The binder covers a surface of a DinB-like domain-containing protein from Bacteroidota where a histidine-rich helix runs beside a pair of short strands and neighboring loops. Hydrophobic side chains line part of this surface, and charged ones lie around it. Every statement about structure or binding here rests on computation, not on experiment.

Target sequence: MPEIIQQLDHLLERGTELIKNSSENELKFKPLPDKWSKKEILGHLIDSGIHNLQRFTEIQFETKPYKIRKYNQNELVNVNHYNEASSEEILSFWLAINERIKKVIELQDEQTLAYQIEIGKAEKSDFKFLIEDYVHHMEHHLHQIAKSHN

Starting binder sequence: MLEKIAEKVFDALEPGSDMFHFIIRLAYKRVKEAGGTKAEFKKLAKRMIKDFVEDDEELQEELDSVDN

Co-folded model of the target and the binder:
């Protein structure tokens, strides 16, 4: 997992730069009423971090295959009011969650990374793929934040 | 080619959950390892997403509330 930890570190630095180099007006801008602002995308990454930290820790002691459930991402963004929150607050929280996630990932070994995961009714995967997907999902959304709206 | 298609499919489902991202990448990995085609990837991804959505407890709760 050293390569995925290095990628996560890079993404955390990239996200910090993206947020700190943006004006508050740019961060709050909603391209359409039903599309997330950059601030709300960062808030979604906070929610992703909270739920995945729970998944990464619970799989250590819960019954395997560990069943993954979706979380209600739109409802969570709405009830948290990320677009009205301080950019400094949400950036700080996102970073703190990911420092803990990084520590948890660092503790994994060949046996724990092979822990089985169930998605939906019948699909199987493993803990390693879940960790990799968490990082790739973050990368996807940081690319969204990096895009300009003309 | 297959990887680019997977990214386009996820972009089209952008309002979806992180589980859609997971499912699309899993379908991509399975089809790639089997030496499969773009059509096989799309078919597998659609089936896996459909199965996941049908197992959604929130949708089941919504349907139950209509009966009340």
């Amino acid at each position: 997992m050293p390569e995925i930890i290095q990628q996560l570190d890079h993404l955390l630095e990239r996200g910090t730069e993206l947020i700190k180099n943006s004006s508050e007006n740019e961060l709050k801008f909603k391209p359409l009423p039903d599309k997330w602002s950059k601030k709300e995308i960062l808030g979604h990454l906070i929610d992703s971090g909270i739920h995945n930290l729970q998944r990464f820790t619970e799989i250590q002691f819960e019954t395997k295959p560990y069943k993954i459930r979706k979380y209600n991402q739109n409802e969570l963004v709405n009830v948290n009011h990320y677009n009205e929150a301080s950019s400094e607050e949400i950036l700080s929280f996102w970073l703190a969650i990911n420092e803990r996630i990084k520590k948890v990932i660092e503790l994994q070994d060949e046996q724990t990374l092979a822990y089985q995961i169930e998605i939906g009714k019948a699909e199987k995967s493993d803990f390693k793929f879940l960790i990799e997907d968490y990082v790739h999902h973050m990368e996807h959304h940081l690319h969204q934040i990096a895009k300009s709206h003309n | 080619m297959l990887e680019k298609i997977a990214e386009k499919v996820f972009d089209a489902l952008e309002p979806g959950s992180d589980m859609f991202h997971f499912i699309i990448r899993l379908a991509y990995k399975r089809v790639k390892e089997a030496g499969g085609t773009k059509a096989e990837f799309k078919k597998l991804a659609k089936r896996m997403i459909k199965d996941f959505v049908e197992d959604d407890e929130e949708l089941q709760e919504e349907l139950d509330s209509v009966d009340n």

The binder is a 68-residue minibinder with four helices. Its helix 2 sets M19, F22, I23 and L26 against a patch that includes target I68, I119, F129 and L130, while binder H21 and R25 meet target D133 and H136. In the preceding loop, binder D18 pairs with target R55. Each candidate carries substitutions in the binder and is compared with the parent sequence, the best design up to that point.

The first candidate combines F10M, L26E and E58Q, and its predicted affinity is much lower. In the parent sequence, F10 in helix 1 rests on target H140, L26 lies against target S125 and F129, and E58 in helix 4 forms a salt bridge with target K70 and a hydrogen bond with target N72. The candidate cannot be placed reliably on the target. A carboxylate beside a phenyl ring is a plausible cost, but the three substitutions are not separated.

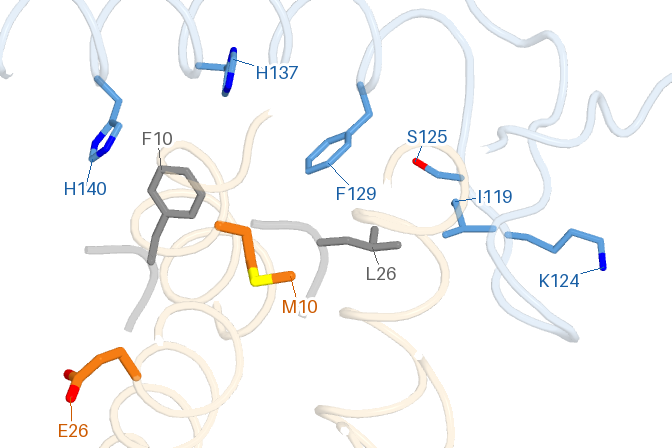
L26E and F10M are overlaid on the parent pose near target S125, F129 and H140, with old side chains gray, new ones orange and target residues blue. Dashes in these pictures mark polar contacts in a single prediction; only those that persist from model to model count as bonds in the text.

H21Y, in helix 2, is predicted to be harmful. The histidine hydrogen-bonds to target D133 and lies against target H136 and H137. Tyrosine bonds instead to the backbone of target H136 and reaches target H140, while binder F22 loses touch with target S125. The longer side chain may fit this polar site less well.

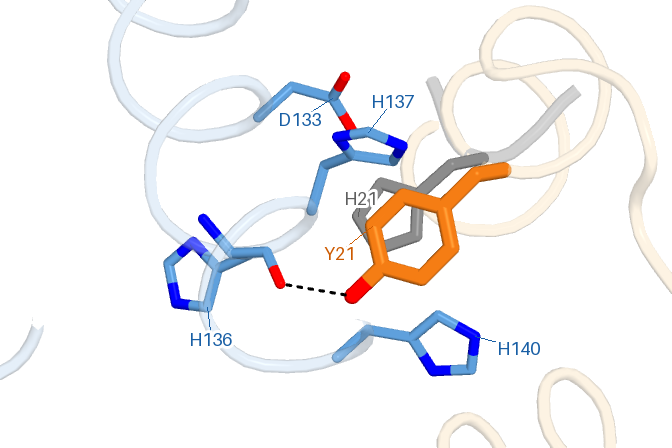
H21Y is shown with target D133, H136, H137 and H140.

With D18N, predicted affinity is lower. The loop aspartate forms a salt bridge with target R55, hydrogen-bonds to target N52 and contacts target Y71 and H137. Asparagine yields no dependable binding geometry. Because it keeps the size but removes the charge, the result suggests that the pairing with arginine matters.

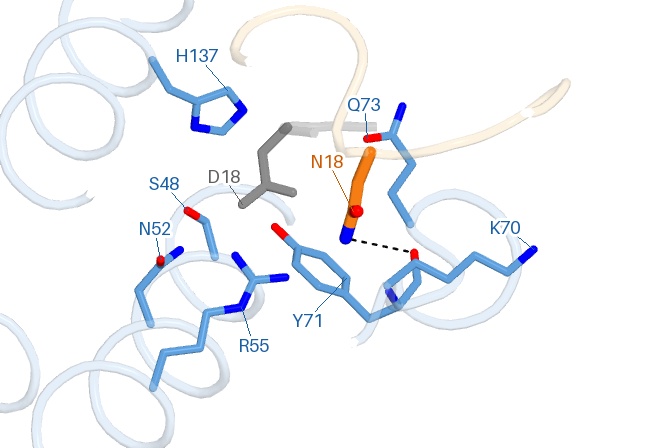
D18N is shown among target N52, R55, Y71 and H137.

D56L, in helix 4, gives a much lower predicted affinity. The aspartate lies against target K70, and with leucine the binder's position becomes uncertain. Removing an acid beside a lysine may be unfavorable, although this modest contact hardly explains so large a drop.

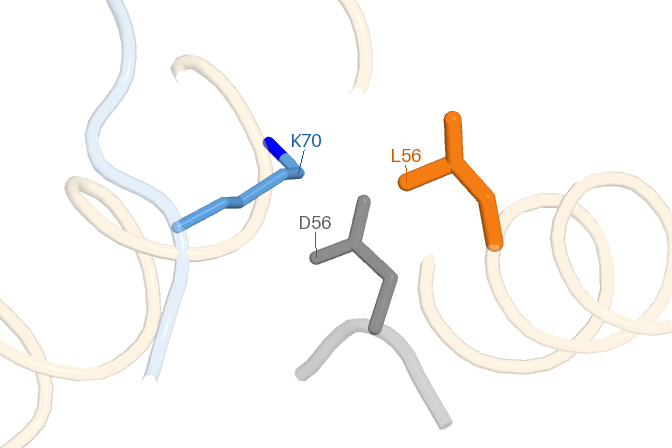
D56L is overlaid on the parent pose beside target K70.

A12Q, in helix 1, is predicted to be helpful and is carried forward. Neither alanine nor glutamine makes a persistent target contact at this stage, and the backbone hydrogen bond from binder P15 to target Q73 disappears. The contacts do not account for the gain.

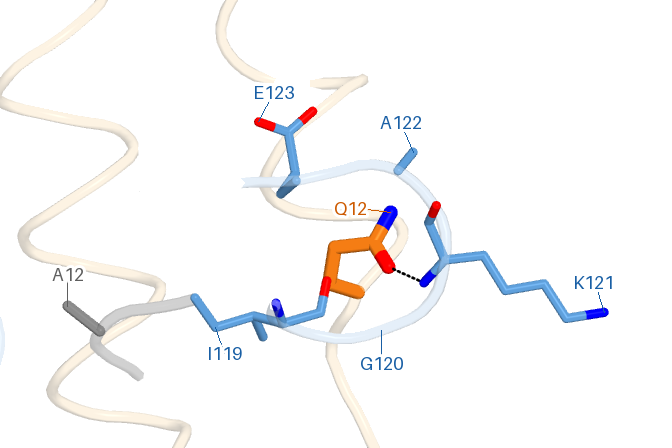
A12Q is shown near target I119, K121 and E123, with the old binder overlaid on the new pose.

On this new parent sequence, H21F lowers predicted affinity. Here the histidine contacts target H136 and H137, with no steady bond to target D133. Phenylalanine keeps those neighbors and adds target D133 and H140, while binder F22 parts from target S125. A nonpolar ring may be a poor partner for these polar groups even when it touches more of them.

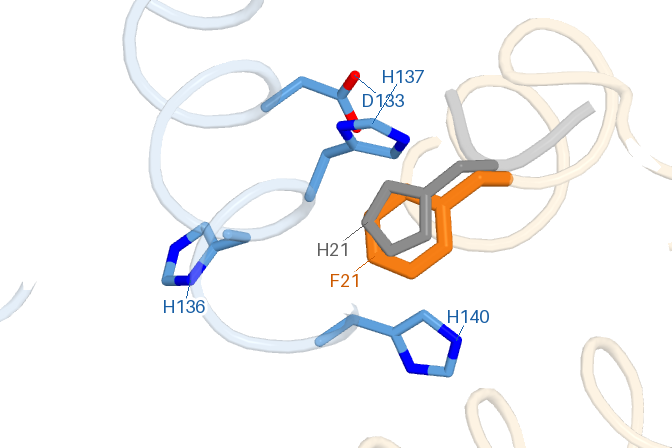
H21F is shown with target D133, H136, H137 and H140.

L26A is predicted to be very harmful. The leucine in helix 2 covers target F129, and the alanine candidate has no well-defined placement. A methyl group probably cannot supply the same hydrophobic cover, a reading also consistent with the earlier candidate containing L26E.

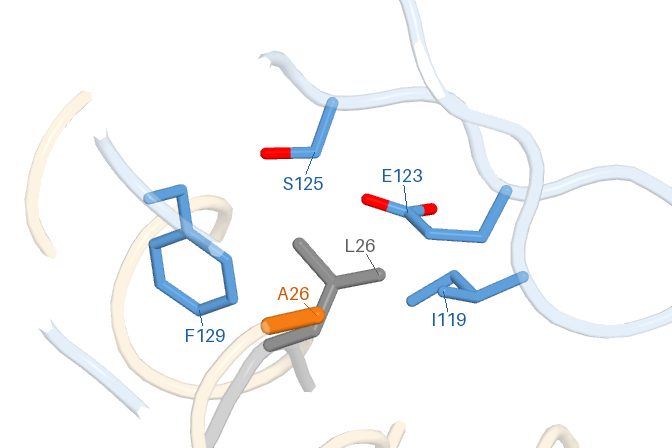
L26A is shown near target I119, S125 and F129.

For E14Q, in the loop after helix 1, predicted affinity is lower. The glutamate has no lasting target partner, and glutamine only grazes target W36, H140 and H141. Binder G16 and D18 gain backbone hydrogen bonds to target Q73, so the contacts leave the decline unexplained.

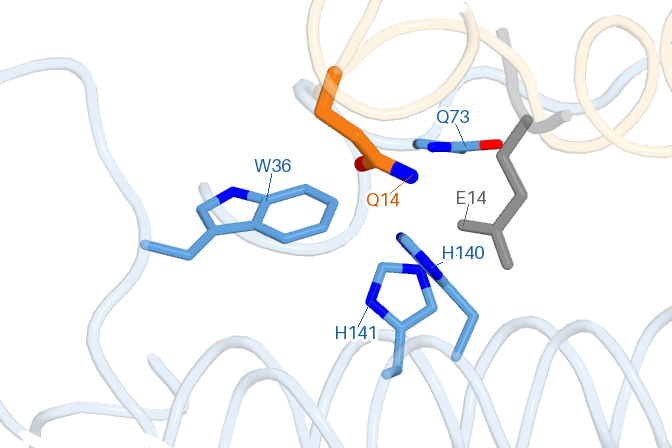
E14Q is shown near target W36, H140 and H141, with the old binder overlaid on the new pose.

R30A lowers predicted affinity sharply. From helix 2, the arginine forms a salt bridge with target E123 and a hydrogen bond to the backbone of target K124. Alanine makes neither, the binder shifts, its I23 leaves target I119, and its E54 approaches the like-charged target D34. The arginine appears to fasten this end of the helix to the target's strand.

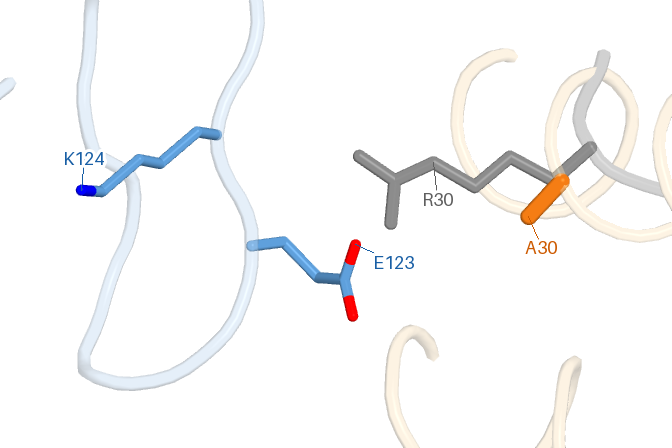
R30A is shown with target E123 and K124.

Together, D18K, M19Q and E61S are predicted to be very harmful. In the parent sequence, D18 pairs with target R55, M19 nestles among target I68, K70 and I119, and E61 in helix 4 has no regular contact. No trustworthy complex emerges for the candidate. Lysine would face a like charge and glutamine would bring polarity to a largely hydrophobic site, but their shares of the loss are unknown.

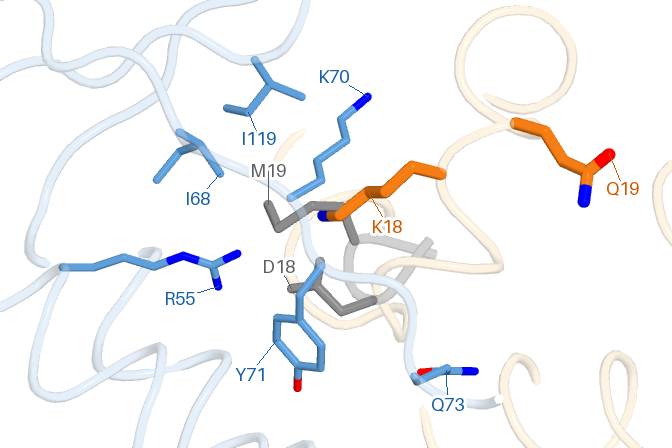
D18K and M19Q are overlaid on the parent pose near target R55, I68, K70 and I119.

The candidate with D18Y, R25Q and E61N has a far lower predicted affinity. It removes the charge that D18 offers target R55, along with the helix 2 arginine that pairs with target D133 and lies along target F129 and H136. Its placement is unresolved. Lost charge pairing is a likely cause, though no single substitution can be blamed.

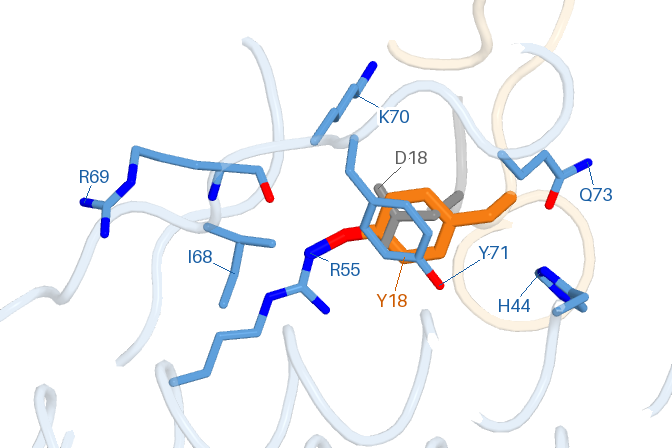
D18Y is shown among target R55, K70, Y71 and Q73.

Combining V9T, M19L and R30K is predicted to be harmful. Position 9 in helix 1 has no steady target contact in either form. L19 keeps target I68 and K70 but exchanges target I119 for R69, and K30 merely brushes target E123, without the arginine's salt bridge or backbone bond. Reduced reach at either position could contribute, as could an effect of threonine on the binder's fold.

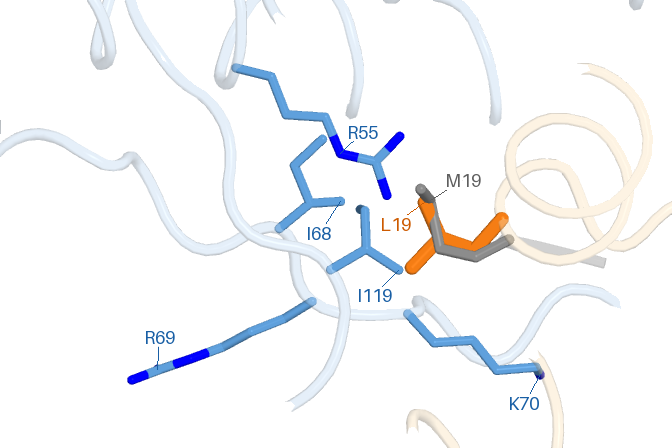
M19L is shown with target I68, R69, K70 and I119.

With D18W alone, predicted affinity is much lower. The aspartate's salt bridge to target R55 and contact with target Y71 give way to an unreliable binding geometry. A bulky, neutral indole seems ill suited to a site that accommodates a small anion.

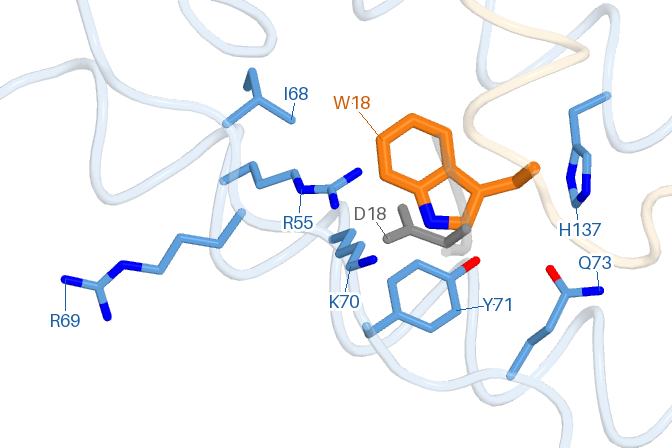
D18W is shown among target R55, Y71, Q73 and H137.

With E62Y, in helix 4, predicted affinity is higher, and the substitution joins A12Q in the parent sequence. The glutamate has no consistent partner, whereas tyrosine rests against target H140. Binder E57 also gains a salt bridge with target K147, although binder E54 comes close to target D34. Ring-to-ring packing and the new charge pair plausibly outweigh that repulsion.

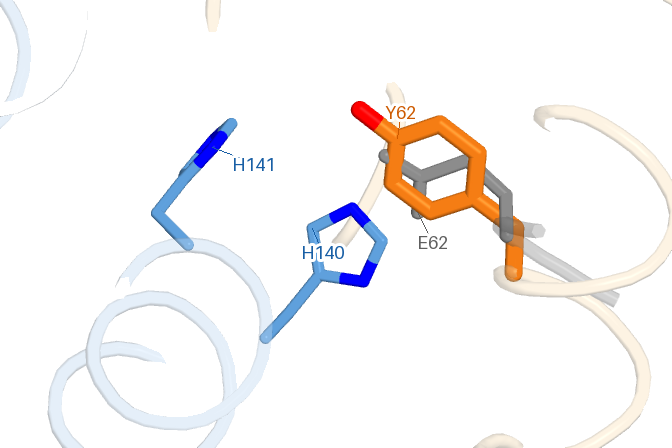
E62Y is shown with target H140 and H141.

H21F, applied to the parent sequence carrying Y62, is again predicted to be harmful. Phenylalanine preserves the contacts with target H136 and H137 but cannot make the hydrogen bond to target D133 that histidine forms here. With no other contact changing, the loss of ring polarity is the simplest explanation.

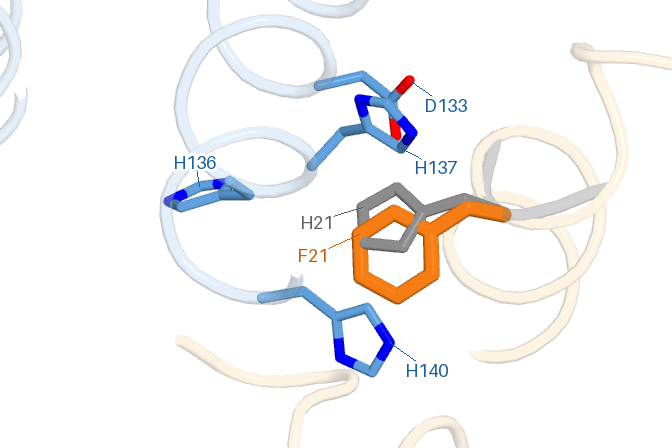
H21F is shown beside target D133, H136, H137 and H140.

E57D, in helix 4, is predicted to be harmless, with about the same standing as the parent sequence, and is not kept. The shorter acid loses the salt bridge to target K147, while binder M19 picks up contact with target I119. Either that bridge contributes little or the changes offset each other.

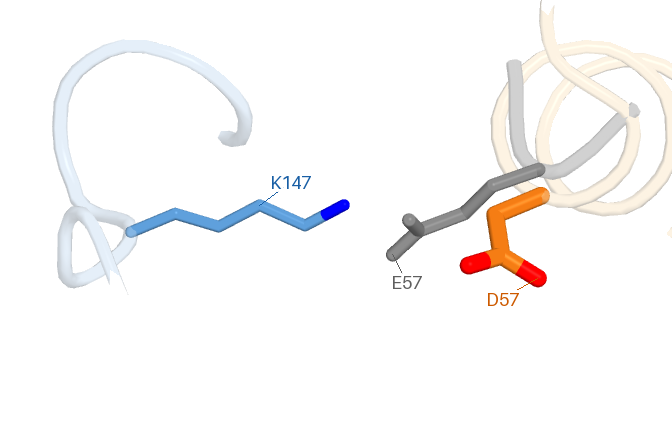
E57D is shown with target K147.

A39E, E61Q and S65D together give a higher predicted affinity, and all three enter the parent sequence. Position 39 in helix 3 makes no steady target contact before or after. In helix 4, position 61 trades a salt bridge with target K147 for contact with target H140, and position 65, previously free, lightly touches target H140 and H143. Binder H21 also reaches target H140, and binder M19 meets target I119. Closer packing around the target's histidines may underlie the gain, but the credit belongs to the set.

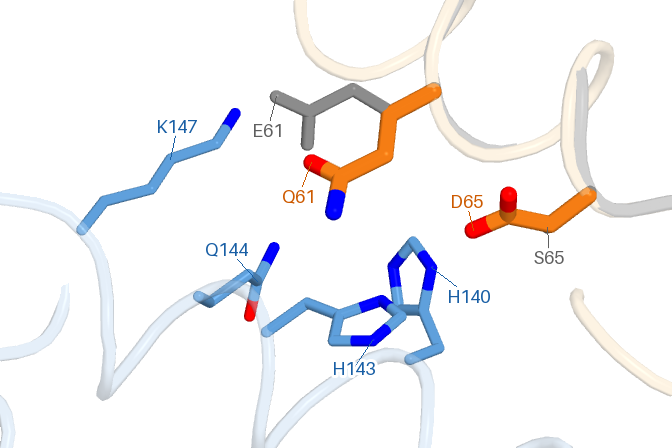
E61Q and S65D are shown with target H140, H143, Q144 and K147.

In this background, H21F makes predicted affinity much lower. Both rings contact target H136, H137 and H140, but only histidine hydrogen-bonds to target D133. Salt bridges from binder D55 to target K35 and from binder E57 to target K147 also vanish, which may explain why the penalty is larger than before.

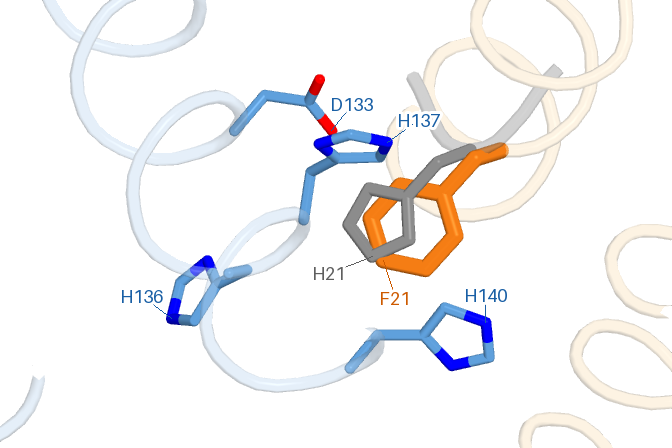
H21F is shown among target D133, H136, H137 and H140.

D18P is predicted to be strongly harmful. The aspartate pairs with target R55 and bonds to the backbone of target Y71 through both its side chain and its own backbone. Proline, lacking a charge and an amide hydrogen, only leans on target K70. Binder Q12 and E14 lose contacts with target K70, and binder G16 loses its backbone bond to target Q73, suggesting that the whole loop is disturbed.

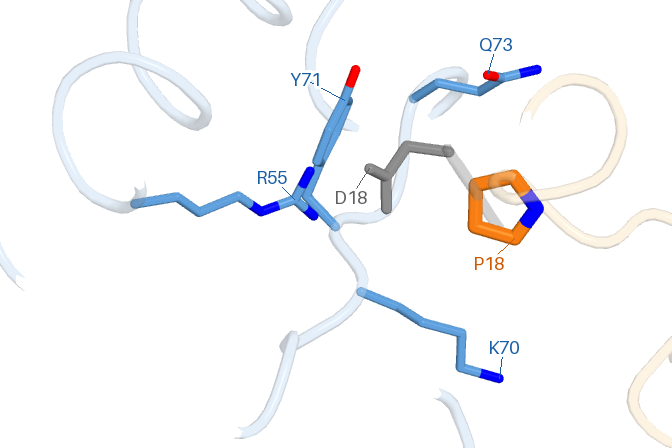
D18P is shown with target R55, K70, Y71 and Q73.

The best design overall carries A12Q, A39E, E61Q, E62Y and S65D. Its predicted affinity is much higher than that of the starting binder, and its interface is modelled with confidence.

Final binder sequence: MLEKIAEKVFDQLEPGSDMFHFIIRLAYKRVKEAGGTKEEFKKLAKRMIKDFVEDDEELQQYLDDVDN

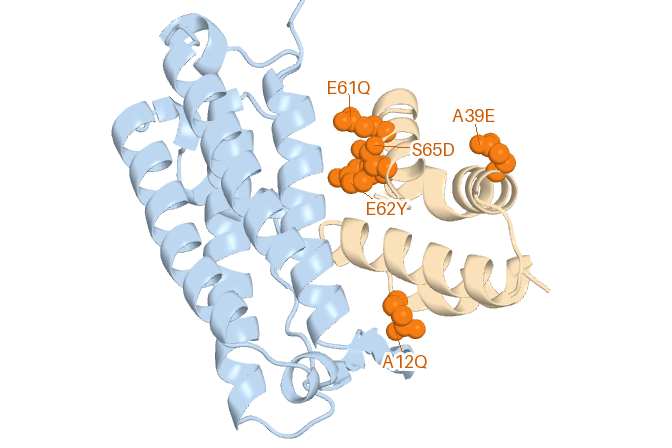
The final complex is shown with the target pale blue, the binder pale orange and the side chains that differ from the start as orange spheres.

Helix 2 keeps largely the same partners in the starting and final models, whereas the flanking helices change theirs. Helix 1 begins beside target H140 and ends with binder Q12 against target K70, K121 and E123. Helix 4 begins beside target K70 and ends near target K35, H140 and K147. Contacts made by these flanks therefore depend on the sequence around them.

For this target, the predictions favor a binder anchored by helix 2 and the loop before it. They call for a small acid at binder position 18 facing target R55, a histidine at 21 beside target D133 and the target's histidines, a sizable hydrophobic side chain at 26 over target F129, and an arginine at 30 reaching target E123 and the K124 backbone. Hydrophobic M19, F22 and I23 and cationic R25 complete the binder's central contacts, although none is varied alone. At the edge, the predictions favor tyrosine at 62 against target H140, glutamine at 12, and E39, Q61 and D65 as a group, and they tolerate either acid at 57. They disfavor removing the charge at 18, placing phenylalanine or tyrosine at 21, trimming 26 or 30 to alanine and, for less evident reasons, E14Q and D56L.